Student: The target is a YokE-like PH domain-containing protein from Clostridium.

Target sequence: MKINDDTITEILSPCLKKSDSVLYYCYGIINAKIGSMITADDRNYIIGFTDKKLIIIRLDGEEEPKKSIAISYKQIKYATTSNWLLGFGYTIKMYFDNEFMLEFELKKNVLGIKEQKENLREICEMLNKKFE

Starting minibinder: QFETLEEALEILAEAFRNGKPPSKEFANIIKSLGSSFKKKAEKDDDDDIIDIDFKDLEDYDLVELIIILAVIFSAIKEEEEEQ

Predicted structure:
Amino acid sequence: MKINDDTITEILSPCLKKSDSVLYYCYGIINAKIGSMITADDRNYIIGFTDKKLIIIRLDGEEEPKKSIAISYKQIKYATTSNWLLGFGYTIKMYFDNEFMLEFELKKNVLGIKEQKENLREICEMLNKKFE
Amino acid sequence: QFETLEEALEILAEAFRNGKPPSKEFANIIKSLGSSFKKKAEKDDDDDIIDIDFKDLEDYDLVELIIILAVIFSAIKEEEEEQ
């Protein structure tokens, strides 16, 4: 499946309830850290942000979307954003407790996704405001 | 940390070491834990801690299932600390 701004919107649309809308989205890698265990995931994700929840959807090797996981922001204790790849990307870390964190590795420029850079700027700004 | 998270992760790891997709036992564990949250929530769909496809848990890979379990057990730990 071709992944671009239009197809990302189509992939996320069925995951929304009637009162939801996707504010921002991006494409990237998710790692999980649980205590000393760290997952290594070489799969890419579509990541959507609504006013209430985070939606993650794994893409398989042919970039076909898999089933969604939607997580309420209420489960996130705090989040940090930082520059990555000498400014060509962002790292976002979302802490759910003192042992569990999700790390997002997100490049600013992704082929076919024209809104990636602007969405990332907005996502980082939103998270910084929400978890100041 | 709860030993139940470690037990769930051991069940999951064993299933993947044996080359099998997550079993109905694993699905029942997740469903049971999710039910516990919904009993305490108000009668509103906005209160879901996590929303996943319980009918097709075998479509999630190992990392996704680890994330799901970790979110669920993080929520259980928080609820217990609030009491």

Tutor: All structures and binding effects here are computed by a model, not measured.

Student: Binder I49 pairs backbones with the target's S72 and touches its Q75, while binder A70 meets target I34 and F100. Can I order I49E with A70I without losing binding?

Tutor: No, predicted binding drops sharply. The binder shifts: E49 only grazes target K17, I70 meets target F96, F100 and L102, and the backbone bonds to target S72 and A70 vanish. That lost pairing may be costly, but I can't separate the swaps.

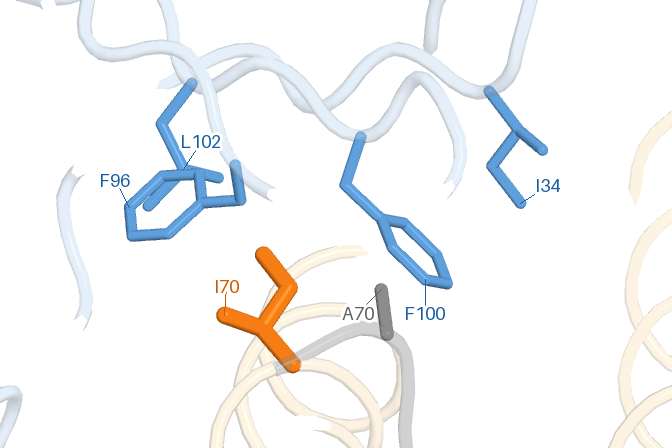
A70I near target I34, F96, F100 and L102, with the old side chain gray, the new one orange and target residues blue. The close-ups each come from a single predicted structure, whose polar contacts are dashed; only those that persist from model to model count as bonds in the text.

Student: Binder D51 pairs backbones with target A70, and binder V63 touches target T39 and D41. Tighter or looser after D51V plus V63D?

Tutor: Much looser, by prediction, with no reliable bound structure. An aspartate beside target D41 could be repelled, though either swap might be responsible.

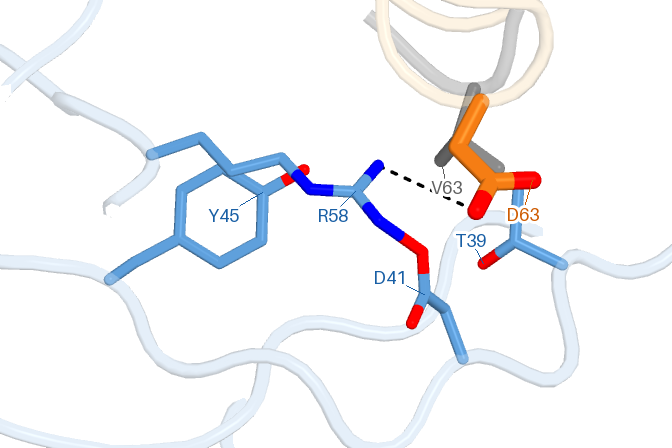
V63D near target T39, D41, Y45 and R58.

Student: What does V63H at that same spot do, together with D59E, where the binder's loop touches target K67?

Tutor: It strengthens predicted binding, so this mutant becomes the working design. E59 still touches K67, while H63 hydrogen-bonds to target T39, D41, Y45 and the I30 backbone. Histidine probably suits this polar patch because its ring can donate and accept hydrogen bonds, although E59 may contribute too.

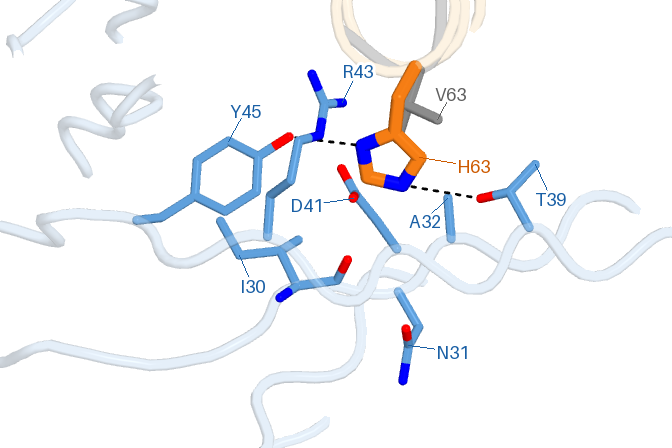
V63H near target I30, T39, D41 and Y45.

Student: On the binder's fourth helix, E64 salt-bridges target R58 and touches target I69, and I67 meets target L102. Can I safely order E64W with I67Y?

Tutor: No, expect a large loss; the model can't place the binder convincingly. The aromatic rings may crowd the interface, and tryptophan cannot keep the salt bridge.

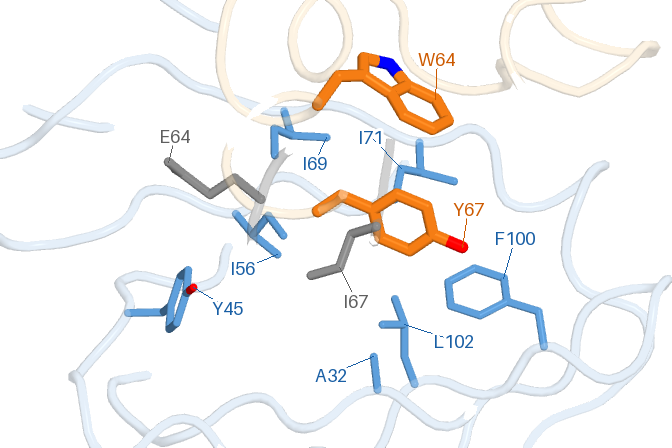
I67Y and E64W laid onto the earlier design's pose, near target Y45, I69, I71, F100 and L102.

Student: Tighter or looser with I49E alone, beside target S72 and Q75?

Tutor: Far looser in the model. E49 keeps the backbone pairing and even hydrogen-bonds to Q75, though binder D46 loses its salt bridge to target K52. The contacts don't explain so large a drop; perhaps this acidic loop tolerates another negative charge poorly.

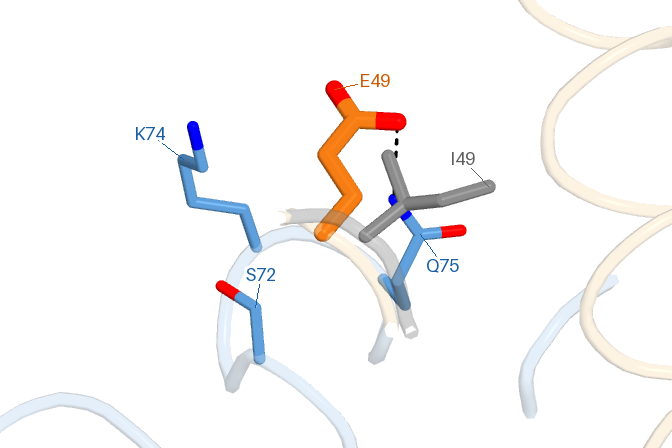
I49E near target S72, K74 and Q75.

Student: Binder D51 pairs with target A70, and binder A75 only brushes target Q75. What do D51E and A75I do together?

Tutor: They weaken predicted binding. E51 keeps the pairing and adds a salt bridge to target K53, and I75 rests against Q75. But binder I50 leaves target I71 and binder D47 loses target K74, which may outweigh those gains.

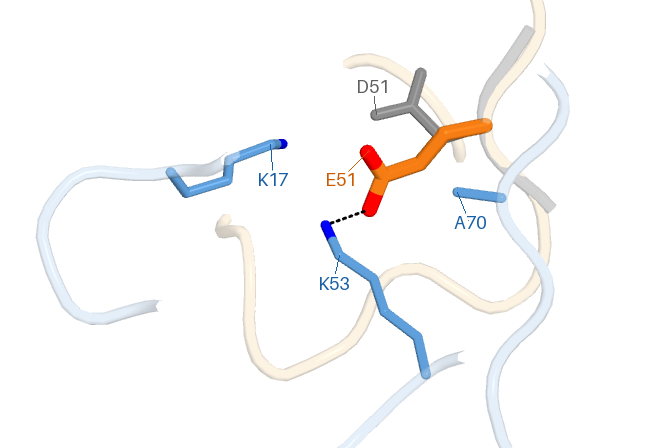
D51E near target K17, K53 and A70.

Student: Can I order A70I alone, where the binder faces target I34 and F100, without worrying?

Tutor: No, modelled binding falls. I70 adds target F96, but binder V71 loses target F100 and binder S74 loses contact with target D97. The branched side chain probably nudges the helix out of a close fit.

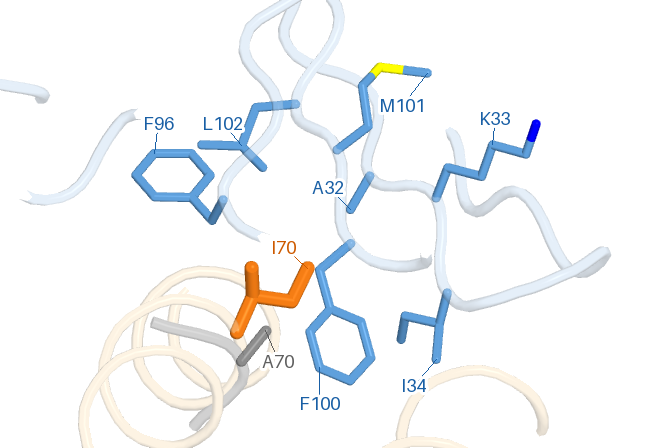
A70I near target I34, F96, F100 and L102.

Student: Tighter or looser with just A75I, at the edge of target Q75?

Tutor: Looser, the model predicts. I75 reaches Q75, while binder I50 loses target I69 and I71. Both mutants carrying I75 loosen I50, suggesting that extra bulk here disturbs the binder's strand.

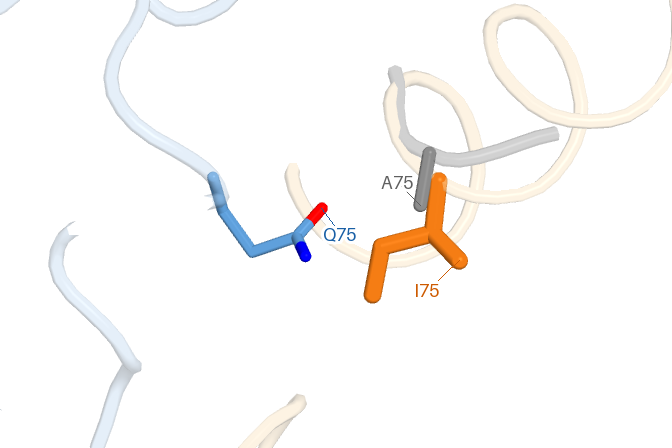
A75I beside target Q75.

Student: L5, in the binder's first helix, touches target I34. What does L5M do?

Tutor: It weakens computed binding. M5 finds no lasting contact, and binder L9 meets I34 instead. Flexible methionine may sit less firmly here than leucine.

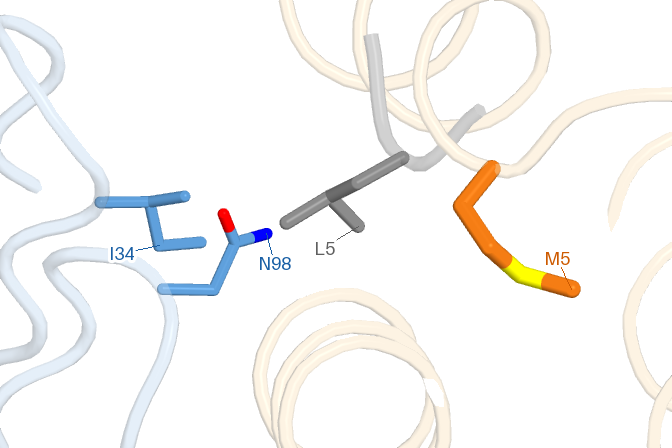
L5M near target I34 and N98.

Student: Binder D47 salt-bridges target K74, and binder F73 skims target N98. Can I order D47E with F73S and keep binding?

Tutor: No, predicted binding falls steeply. The binder shifts, E47 turns to target K17, and S73 touches target F100 and bonds to the target's D97 backbone. Binder I49's pairing with target S72 breaks. F73 may support the binder's own fold, but neither swap is isolated.

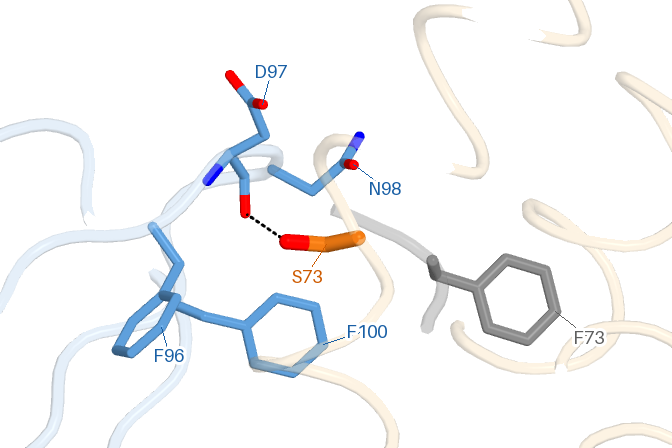
F73S near target F96, D97, N98 and F100.

Student: Binder E81 lies near the like-charged target D97. Tighter or looser after E81Q?

Tutor: Neither, really, as predicted, so the working design stays. Neutral Q81 hardly reaches D97. Any repulsion at this exposed end of the helix was probably mild.

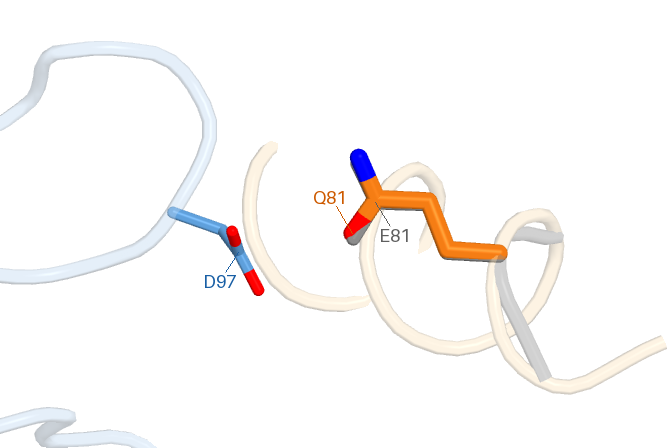
E81Q beside target D97.

Student: Binder D61 salt-bridges target R43 and R58. What does D61S do alongside D51L, on the strand paired with target A70?

Tutor: Nothing notable; predicted binding holds steady, and the working design is unchanged. L51 keeps the pairing and leans on A70. S61 still touches R58, but its salt bridges go, as does binder E64's. Gains and losses may cancel.

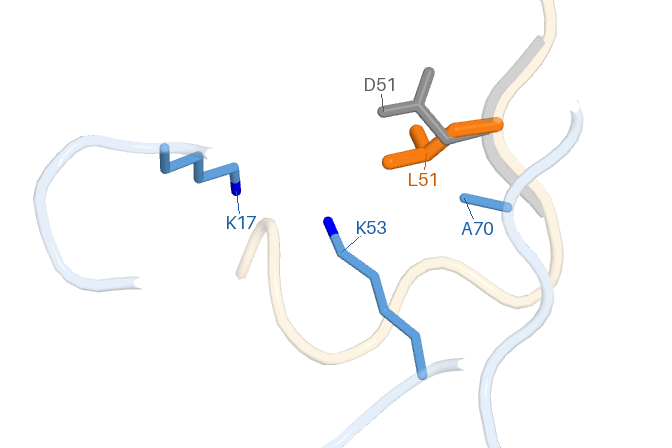
D51L near target K17, K53 and A70.

Student: Binder I68 rests against target I69. Can I order I68L without concern?

Tutor: No, the predicted loss is large, and no dependable complex emerges. Leucine is the same size but branches differently, so shape probably matters, either against I69 or within the binder.

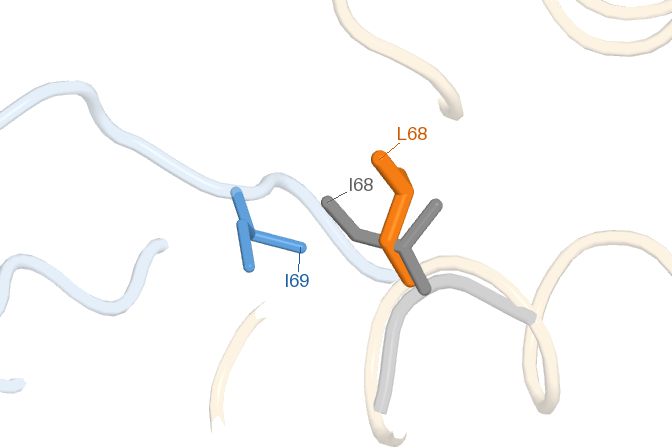
I68L beside target I69.

Student: Tighter or looser with D61S alone, where the aspartate bridges to target R43 and R58?

Tutor: Tighter, by prediction. This becomes the working design, carrying D59E, V63H and D61S. S61 still touches R58. Binder H63 trades its hydrogen bonds to target D41 and Y45 for contact with target N31, T39 and A40. A small neutral residue may let H63 settle in and ease repulsion from D41. It also suggests that D51L offset this benefit earlier.

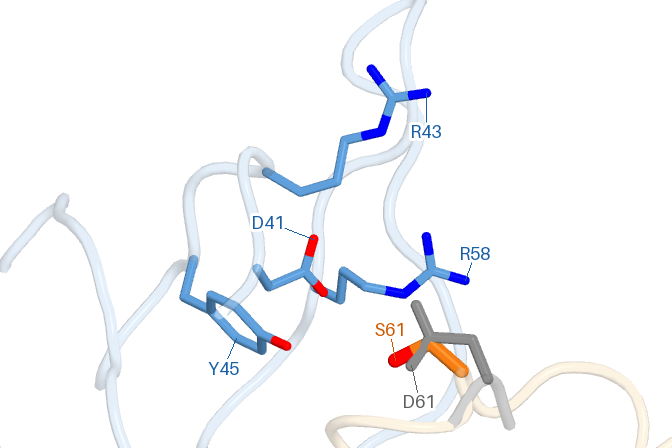
D61S near target D41, R43, Y45 and R58.

Student: Binder H63 now bonds to target T39 and the I30 backbone, amid target N31, A40, D41 and Y45. What does H63Q do?

Tutor: It weakens modelled binding. Q63 bonds to the I30 backbone, D41 and Y45 but no longer touches N31 or A40. The ring's broad fit seems to matter beyond hydrogen bonding.

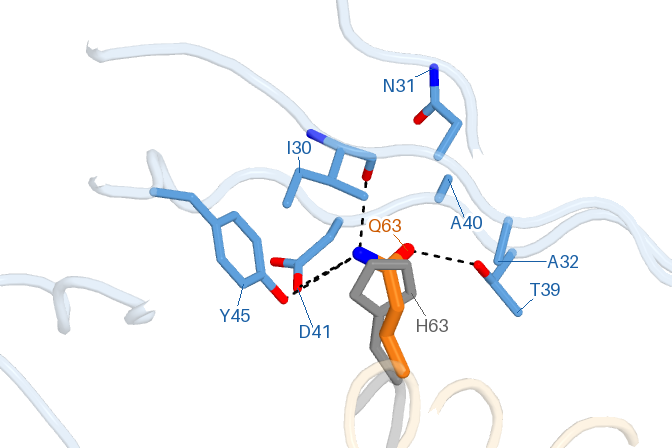
H63Q near target I30, N31, T39, A40, D41 and Y45.

Student: Can I safely order H63Q in that patch together with A70I, facing target I34 and F100?

Tutor: No, predicted binding drops heavily. Q63 holds only target I30 and D41, I70 trades I34 for target F96, and binder D51 unpairs from target A70. Each swap was unfavorable alone, and together they seem to unseat the strand.

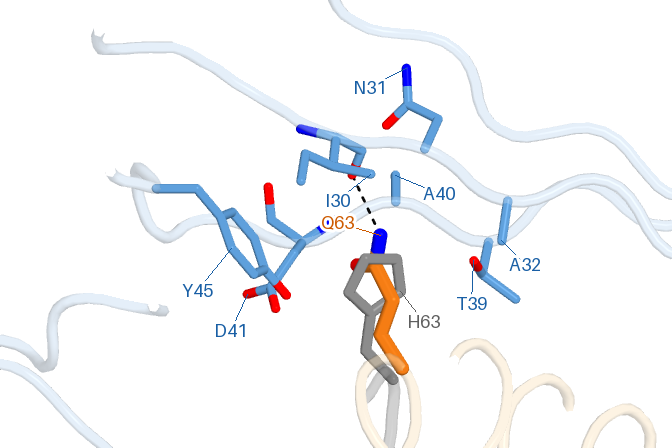
H63Q, in the mutant with A70I, near target I30, T39, D41 and Y45.

Student: Tighter or looser with A70M, against the same target I34 and F100?

Tutor: Looser in the model. M70 keeps F100 but loses I34, and binder S74 loses its hydrogen bonds to target F96 and D97. Unbranched methionine fails to help too, so size is the likelier problem.

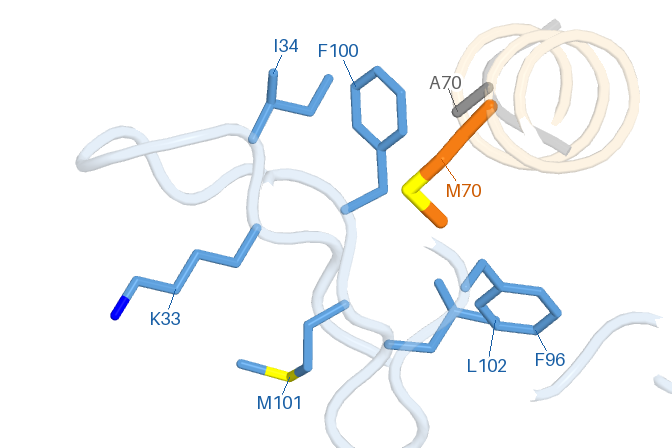
A70M near target I34, F96, F100 and L102.

Student: Binder F73 has no consistent target contact now. What does F73Y do, combined with H63Q at the patch around target T39?

Tutor: It greatly weakens predicted binding. Q63 hydrogen-bonds to target T39, Y45 and the backbone of I30, A40 and D41, while Y73 still makes no lasting contact. The contacts don't explain this. Since H63Q alone costs less, the added hydroxyl may disturb the binder's own packing.

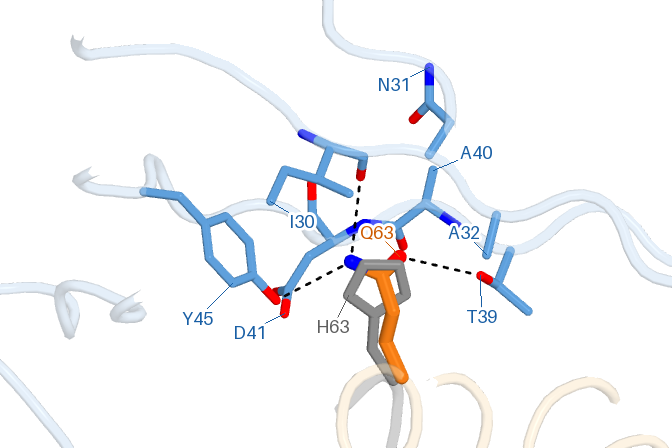
H63Q, in the mutant with F73Y, near target I30, T39, A40, D41 and Y45.

Student: Which design comes out best overall?

Tutor: The one with D59E, D61S and V63H. Its modelled interface is confident, and it is predicted to bind far better than the starting design.

Final sequence: QFETLEEALEILAEAFRNGKPPSKEFANIIKSLGSSFKKKAEKDDDDDIIDIDFKDLEEYSLHELIIILAVIFSAIKEEEEEQ

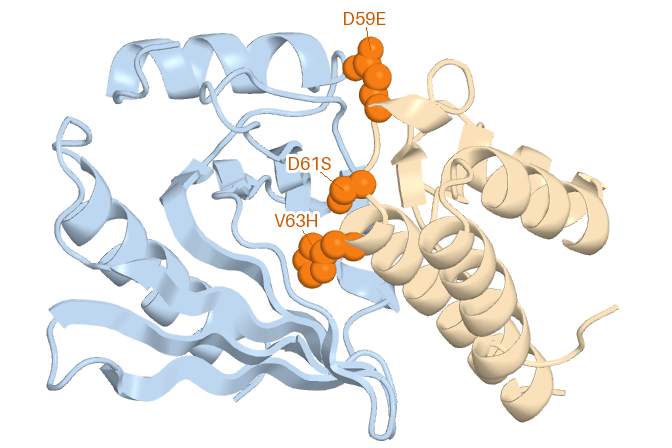
The final complex, with the target pale blue, the binder pale orange and the side chains changed from the start as orange spheres.

Student: So what does this target want from a binder?

Tutor: The predictions favor a short strand and a closely fitted helix. Binder I49 and D51 pair backbones with target S72 and A70, while binder I50, I52, Y60 and I68 cover target I69, with I50 also reaching target I71. Acidic binder residues D46, D53, D56 and E64 complement target K52, K67 and R58.

Along the helix, they favor histidine at 63 for the polar patch around target T39, with a small neutral serine at 61 just before it. Binder I67, A70 and V71 supply compact hydrophobic side chains for target I34, F96, F100 and L102, and binder S74 hydrogen-bonds to target F96 and D97. Keep isoleucine at 49 and 68 and leucine at 5, and probably phenylalanine at 73, though it was only changed alongside other swaps.

The predictions argue against extra bulk at binder positions 70 and 75, glutamate at 49, glutamine at 63, and large aromatics at 64 and 67 together. A new contact is no gain if it comes at the expense of the strand's pairing or the helix's fit.